The target, an HPr family phosphocarrier from Bacillota: MIVRELEVLNELGFHSRVACRITRSAGEFQSSVHVKKNGQSFDLKNVTGVMMANAKHGDVVTVEIEGPDEEAAAAAMEKLFAEKFGER

The starting binder, a nanobody (VHH): EVQLVESGGGLVQPGGSLRLSCAASGRISSSYIFGWFRQAPGQEREFVALIYLRDGSTDYSDSAKGRFTISRDNAKNTVYLQMNSLKPEDTGVYFCAALDEEDPDLSYWGQGTQVTVSS

In silico complex, binder last:
Amino acid sequence: MIVRELEVLNELGFHSRVACRITRSAGEFQSSVHVKKNGQSFDLKNVTGVMMANAKHGDVVTVEIEGPDEEAAAAAMEKLFAEKFGER
Amino acid sequence: EVQLVESGGGLVQPGGSLRLSCAASGRISSSYIFGWFRQAPGQEREFVALIYLRDGSTDYSDSAKGRFTISRDNAKNTVYLQMNSLKPEDTGVYFCAALDEEDPDLSYWGQGTQVTVSS
């Protein structure tokens, strides 16, 4: 299992367009990808789950990745967050 | 398998209150998370509030904290959003959503109810 602390850098945070981008990226991997917030787990492969996580600009979220391709999935998540999900 | 129907929307003046209802039908267990989302015309749908059925814990967006309260009525299989001190910025279509933590590929959305805050 890989654990990453990732900062939400885009101005609008986890809104519906970002949720779709996250889900699309996470869905390319066999590994599970979850965000932990307030003791709760949200599946990053599910658009509703991503939006329910309610991450905002400046939040640091804990992302847990576990599976046969977990290193590639973790690298993909790190890159996606660093690129601000392709937005401001 | 799960169907969600929102009600309680309407036109209200700034500073007013509304209570939205989300009636759930179908098989609901304690593993479900219910949430409220809203969407203004031309904008992305945004998170408002959630409640975990397992223990009743809740979370709110920054814009909702202190003004909105999510709650549930287990006897009626219904989740509520009490909205106080409404502002024009709260205008939009409010959607109820449900997610099963034990099967996170399953999620459900209602059709939405319109809330308009205008003088």
């Amino acid at each position: 299992m890989i654990v990453r602390e990732l900062e939400v850098l885009n101005e609008l945070g986890f809104h519906s367009r970002v949720a779709c981008r996250i889900t699309r990226s996470a869905g390319e991997f066999q590994s599970s990808v979850h965000v932990k917030k307030n003791g709760q787990s949200f599946d990053l492969k599910n658009v509703t789950g991503v939006m329910m996580a309610n991450a905002k600009h400046g939040d640091v979220v804990t992302v847990e990745i576990e599976g046969p391709d977990e290193e590639a999935a973790a690298a993909a998540m790190e890159k996606l967050f660093a690129e601000k999900f392709g937005e401001r | 398998e799960v169907q969600l129907v929102e009600s309680g929307g309407g036109l209200v003046q700034p500073g007013g209150s509304l209570r939205l209802s989300c009636a759930a039908s179908g098989r609901i267990s304690s593993s479900y998370i219910f949430g409220w989302f809203r969407q203004a015309p031309g904008q992305e749908r945004e998170f408002v509030a959630l409640i975990y059925l397992r223990d009743g814990s809740t979370d709110y967006s920054d814009s909702a904290k202190g003004r909105f309260t999510i709650s549930r009525d287990n006897a009626k299989n219904t989740v509520y959003l009490q909205m106080n001190s409404l502002k024009p910025e709260d205008t939009g279509v409010y959607f109820c959503a449900a997610l099963d933590e034990e099967d996170p590929d399953l999620s459900y959305w209602g059709q939405g109810t319109q809330v308009t805050v205008s003088s």

Numbering is sequential along each chain and follows no antibody scheme. The site combines a hydrophobic patch, target Phe42, Met51 and Met52, with polar and charged residues including Arg17, Lys37, Gln40, Asp43, Asn46, Thr48 and Asn54. The nanobody covers it with its three CDR loops and one framework face. All structures and binding outcomes here are computational estimates, and none has been measured. Each candidate is made from and compared with the reference, the best design so far, which is initially the starting binder.

Candidate 1, the F34A variant, is predicted to be a weaker binder than the reference. Binder Phe34, in CDR1, only grazes target Met52, yet with alanine there the complex has no reliable pose. The ring may support the nanobody's own structure, but the contacts do not explain the loss.

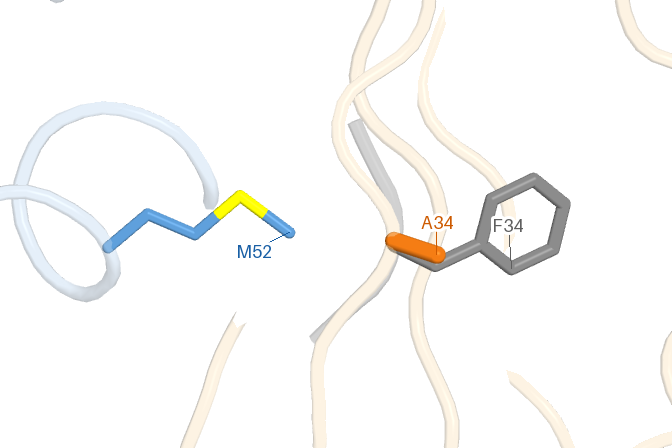
F34A overlaid on the reference pose near target Met52, with the old side chain gray, the new one orange and target residues blue. Here and below, any dashes link polar atoms that lie close in one sampled model; only those that persist from model to model count as bonds in the text.

Candidate 2 combines F34L and D105L, and its predicted binding is impaired. Binder Asp105, in CDR3, sits close to target Asp43, so removing its charge might relieve repulsion. The variant cannot be placed with confidence, however, and any such benefit cannot be separated from the effect of replacing binder Phe34.

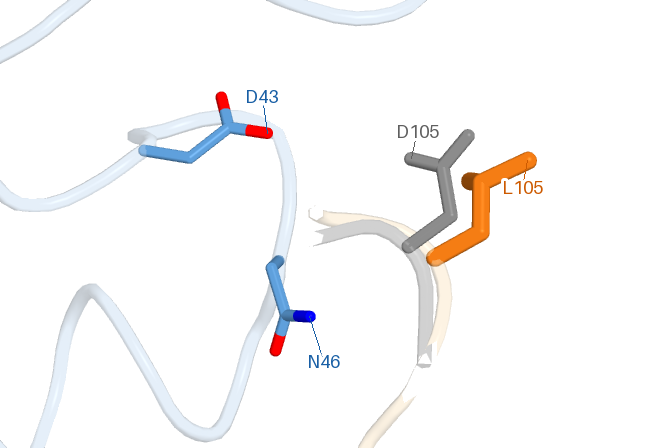
D105L overlaid on the reference pose, with target Asp43 and Asn46.

After P104Y, candidate 3 is expected to lose affinity relative to the reference. Binder Pro104, in CDR3, rests against target Asp43, and its backbone hydrogen bonds to target Asn46. The tyrosine's contacts are uncertain. Proline restricts the backbone, so replacing it may loosen a useful loop shape.

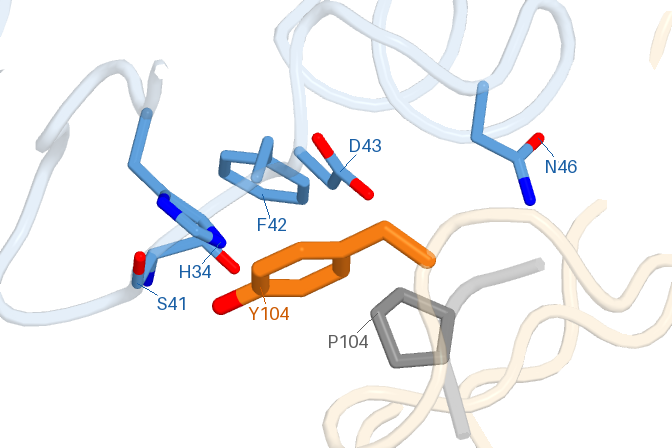
P104Y overlaid on the reference pose, with target Phe42, Asp43 and Asn46.

For candidate 4, carrying S57G and L99E, computed affinity falls. Binder Ser57 in CDR2 just brushes target Gln40, while Leu99 in CDR3 lies against target Met52. No dependable pose emerges for the variant. Burying a carboxylate beside methionine is plausibly costly, though neither mutation is tested alone.

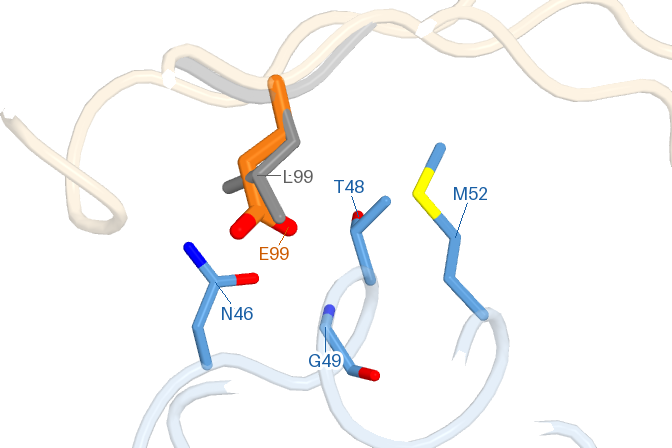
L99E overlaid on the reference pose, with target Thr48, Gly49 and Met52.

Candidate 5, with Y52F and D59V in CDR2, is modelled as a weaker binder than the reference. Binder Tyr52 leans on target Gln40 and Phe42, and binder Asp59 forms a salt bridge with target Lys37. The mutations remove a hydroxyl and a charge, and the binding geometry becomes uncertain. Either could be responsible.

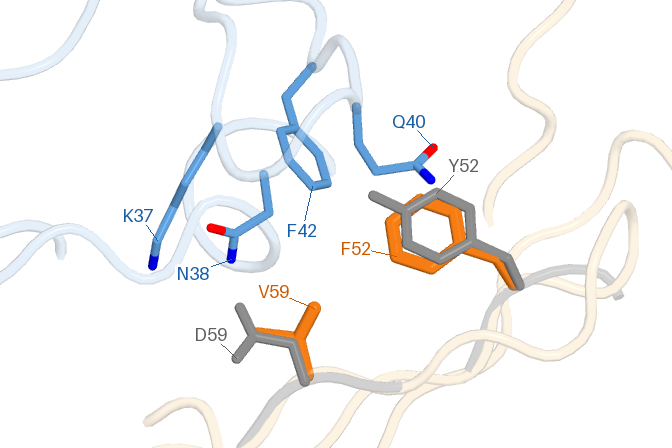
Y52F and D59V overlaid on the reference pose, with target Lys37, Asn38, Gln40 and Phe42.

Binding-wise, candidate 6, the Y52M variant, is predicted to be impaired. A flexible thioether replaces the ring that meets target Gln40 and Phe42, and no new contacts can be assigned reliably. Hydrophobic character alone seems insufficient at this partly polar spot.

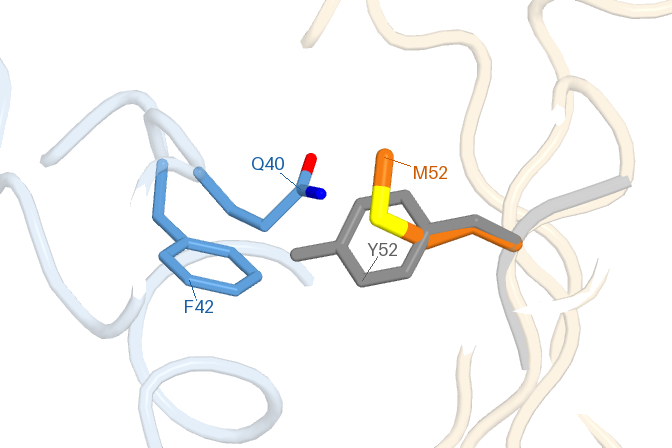
Y52M overlaid on the reference pose, with target Gln40 and Phe42.

After P104L, candidate 7 shows a computed loss in affinity. Leucine is nonpolar like proline, but it gives no settled arrangement against target Asp43 and Asn46. This fits the idea that the backbone constraint is what matters.

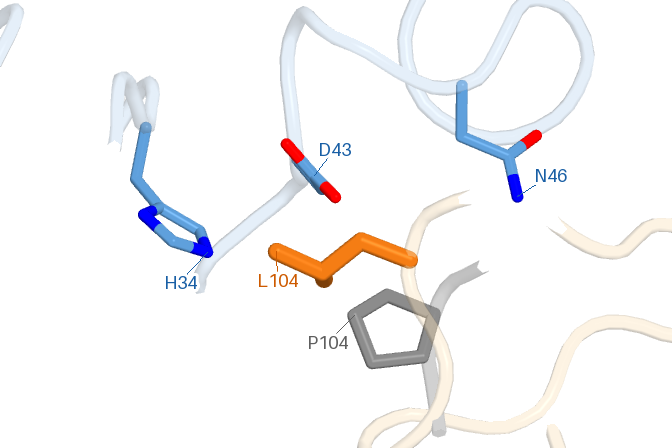
P104L overlaid on the reference pose, with target His34, Asp43 and Asn46.

For candidate 8, the D59N variant, predicted affinity drops below that of the reference. Asparagine keeps roughly the shape of aspartate but cannot form the salt bridge to target Lys37. Although the new pose is unresolved, so conservative a mutation suggests that the charge counts.

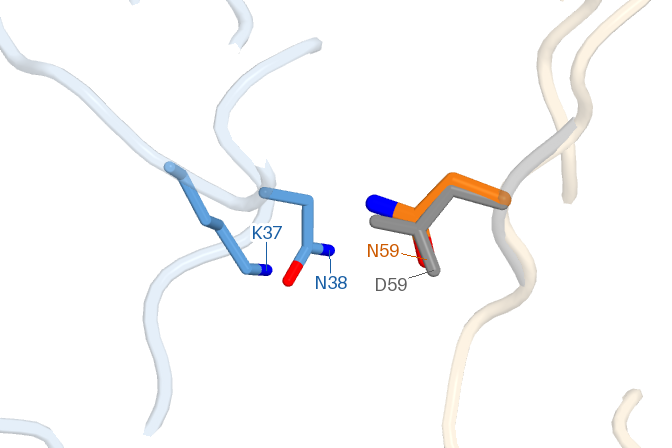
D59N overlaid on the reference pose, with target Lys37 and Asn38.

Candidate 9, the S57I variant, is expected to bind more weakly than the reference. The serine has only marginal contact with target Gln40, and the isoleucine has no trustworthy placement. A branched hydrophobe may suit this part of CDR2 poorly, but the contacts leave the cause open.

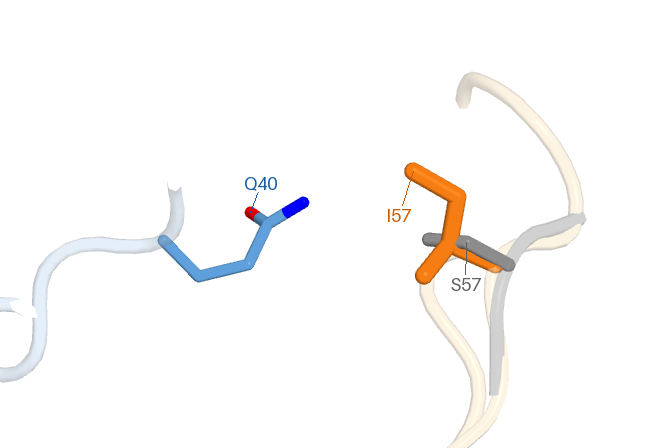
S57I overlaid on the reference pose, with target Gln40.

In candidate 10, the D59S variant, modelled binding is impaired. Serine is polar, but shorter than aspartate and neutral. The pose is doubtful, and losing the ion pair with target Lys37 is again a likely cause.

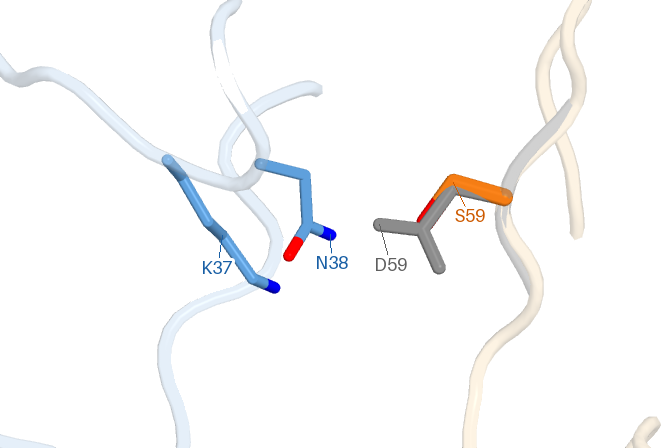
D59S overlaid on the reference pose, with target Lys37 and Asn38.

After D59G, candidate 11 is predicted to lose affinity. Glycine offers target Lys37 no side chain, and no clear binding mode appears. Asparagine, serine and glycine differ in size and flexibility, so their shared lack of charge is the simplest explanation.

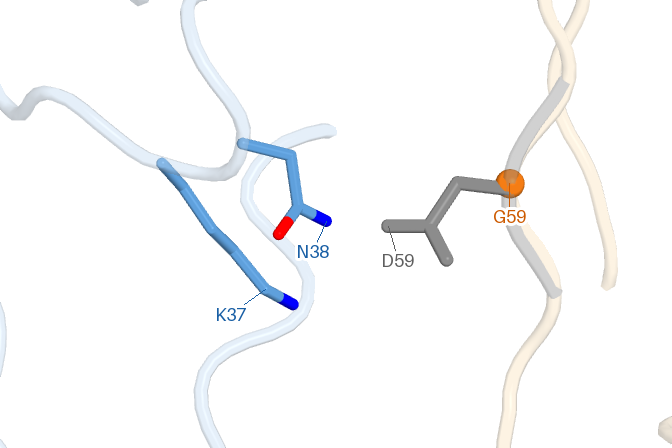
D59G overlaid on the reference pose, with target Lys37 and Asn38.

For candidate 12, the P104R variant, expected affinity falls. Arginine could in principle pair with target Asp43, which the proline touches, but the model is too uncertain to support such a pairing. Aromatic, aliphatic and cationic replacements all fare worse, consistent with a structural role for proline.

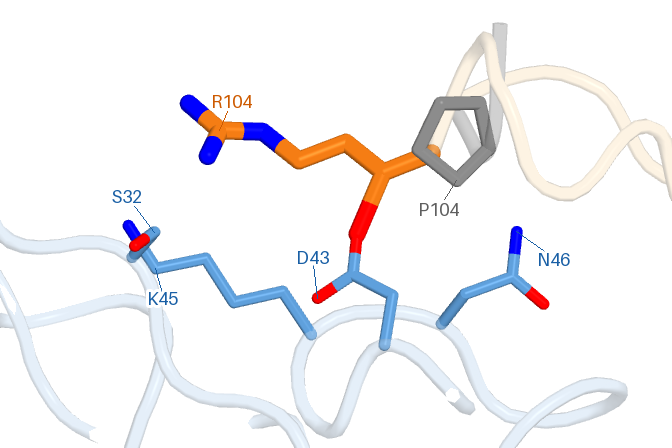
P104R with target Ser32, Asp43, Lys45 and Asn46.

Candidate 13, the S107F variant, is computed to be a weaker binder than the reference. Binder Ser107, in CDR3, sits against target Thr48 and hydrogen bonds to it. Phenylalanine lacks the hydroxyl and may crowd this spot, though its position is not established. The starting binder remains the reference.

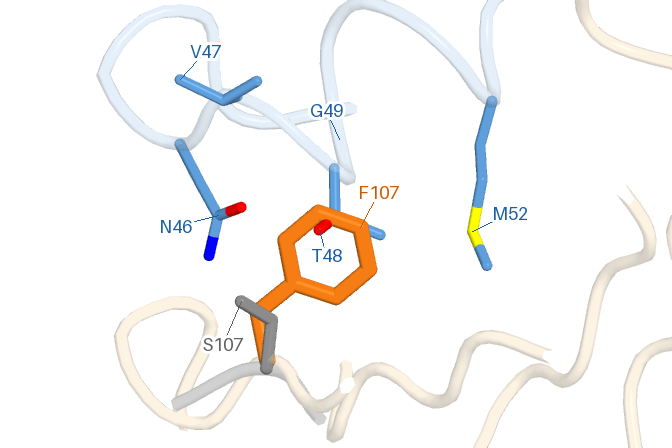
S107F overlaid on the reference pose, with target Asn46, Thr48 and Met52.

Candidate 14 combines Y52T and E101G, and its predicted binding is greatly improved. Binder Thr52 keeps the contact with target Gln40 and gives up that with Phe42. In CDR3, Glu101 only skims target Gln40, and Gly101 has no persistent contact. Elsewhere, binder Ile33 shifts from target Met52 to Phe42, binder Phe47 gains packing against target Met52, and binder Asp59 against target Asn54.

The compact threonine may let the surfaces settle together in a way that tyrosine and the longer methionine do not. Removing the glutamate may also help, and the credit cannot be divided. Both mutations carry forward in the new reference.

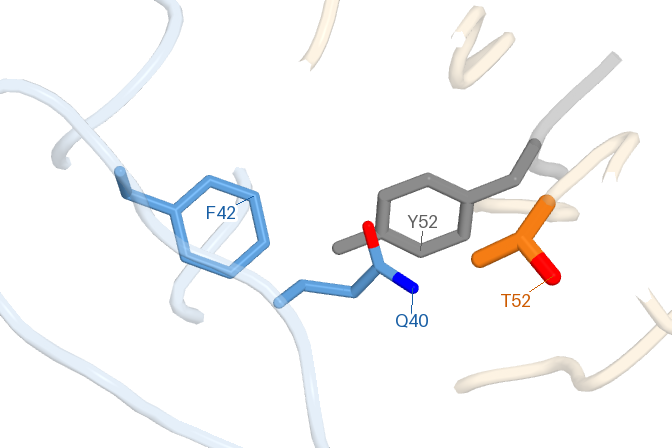
Y52T with target Gln40 and Phe42.

After L99F, candidate 15 shows a large predicted loss in affinity. In the reference, binder Leu99 fits against target Phe42, Thr48 and Met52. Phenylalanine keeps these partners and also reaches target Asn46 and Gly49. However, binder Glu44 loses its packing with target Ser16, binder Thr52 leaves target Gln40, and binder Asp59 loses a hydrogen bond to target Asn54. The larger ring appears to gain local contact by displacing the rest of the interface, and Leu99 is kept.

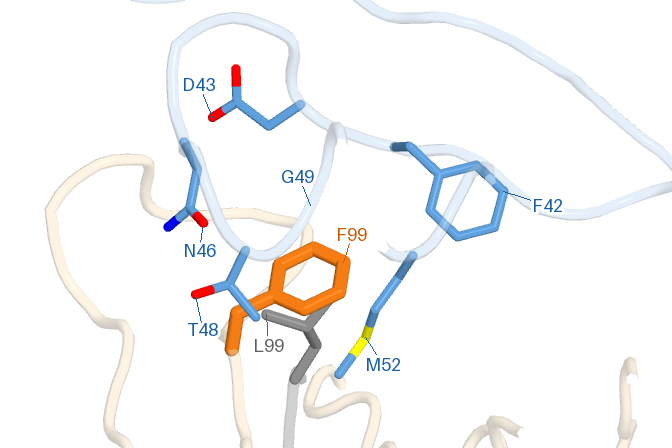
L99F with target Phe42, Asn46, Thr48, Gly49 and Met52.

For candidate 16, the L50Y variant, computed affinity rises above that of the reference. Binder Leu50, in CDR2, touches target Met52, whereas tyrosine spans target Gln40, Phe42 and Met52. A backbone hydrogen bond from binder Tyr60 to target Lys56 is lost. The broader coverage probably outweighs this, since an aromatic ring with a polar tip suits a hydrophobic patch with a polar edge. This candidate becomes the reference.

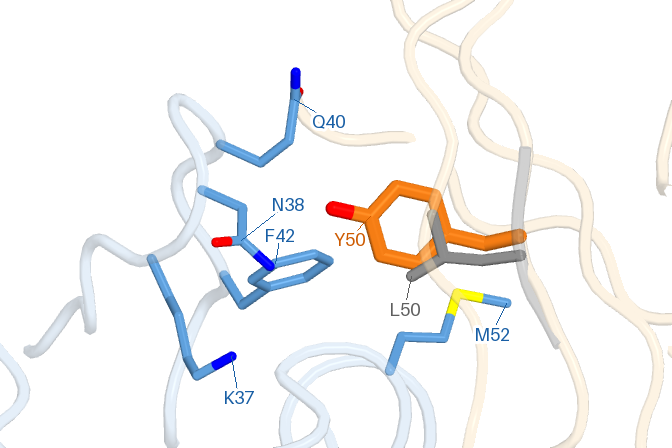
L50Y with target Gln40, Phe42 and Met52.

Candidate 17, the G101T variant, is predicted to be a stronger binder than the reference. Glycine makes no lasting contact, and threonine only just reaches target Ser41, which hardly explains the gain. A neutral, beta-branched residue may steady CDR3. The mutation is carried into the reference.

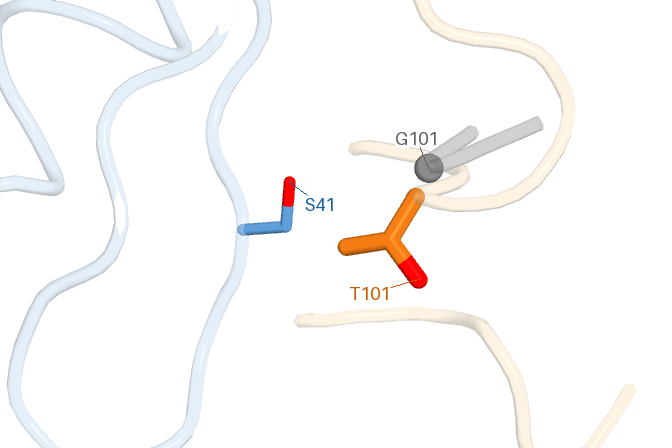
G101T with target Ser41.

Binding-wise, candidate 18, the S107D variant, is modelled as essentially unchanged. Like serine, aspartate contacts target Thr48 and hydrogen bonds to it, while binder Glu44 loses its packing against target Arg17. Taken with S107F, this suggests that the position accepts small hydrogen-bonding side chains. The reference keeps Ser107.

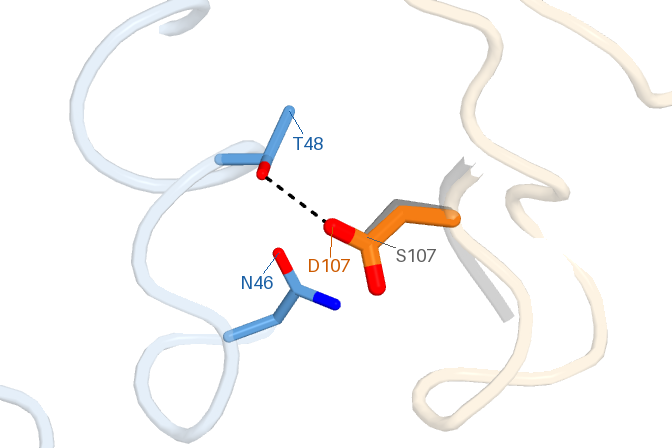
S107D with target Asn46 and Thr48.

The best design overall is candidate 17, which differs from the start by L50Y, Y52T and E101T. It is predicted to bind far better than the starting nanobody, and its interface is modelled with confidence.

Its sequence: EVQLVESGGGLVQPGGSLRLSCAASGRISSSYIFGWFRQAPGQEREFVAYITLRDGSTDYSDSAKGRFTISRDNAKNTVYLQMNSLKPEDTGVYFCAALDTEDPDLSYWGQGTQVTVSS

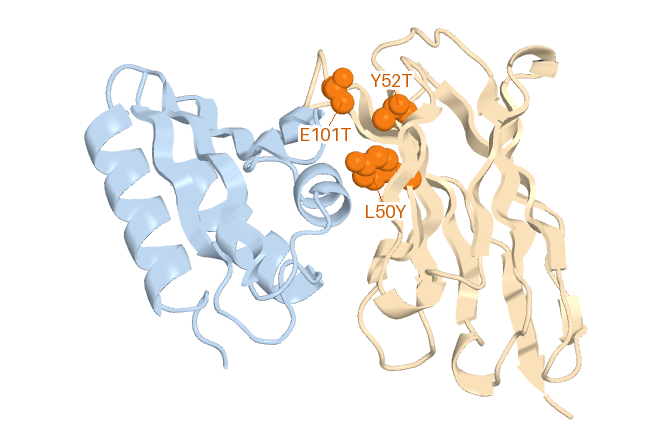
The whole final complex, with the target pale blue, the binder pale orange and the side chains that differ from the start as orange spheres.

For this target, the predictions favor close hydrophobic coverage of target Phe42, Met51 and Met52, supplied by binder Ile33, Phe37, Phe47, Tyr50 and Leu99. The preferred size depends on the position: tyrosine improves on leucine at binder position 50, whereas phenylalanine is much worse than leucine at 99. Compact threonine is favored at binder position 52, beside target Gln40, although it is tested only with Glu101 also replaced. At binder position 101, threonine is preferred to glycine.

Around this core, the predictions favor a negative charge at binder position 59 for target Lys37, proline at 104 beside target Asp43 and Asn46, and a small hydrogen-bonding residue at 107 for target Thr48. The final model also has framework salt bridges from binder Glu44 to target Arg17 and from binder Asp62 to target Lys56, neither tested by mutation. The binder changes to avoid are neutralizing Asp59, replacing Pro104, trimming Phe34 to alanine, placing methionine at 52 or isoleucine at 57, and putting a bulky ring at 99 or 107.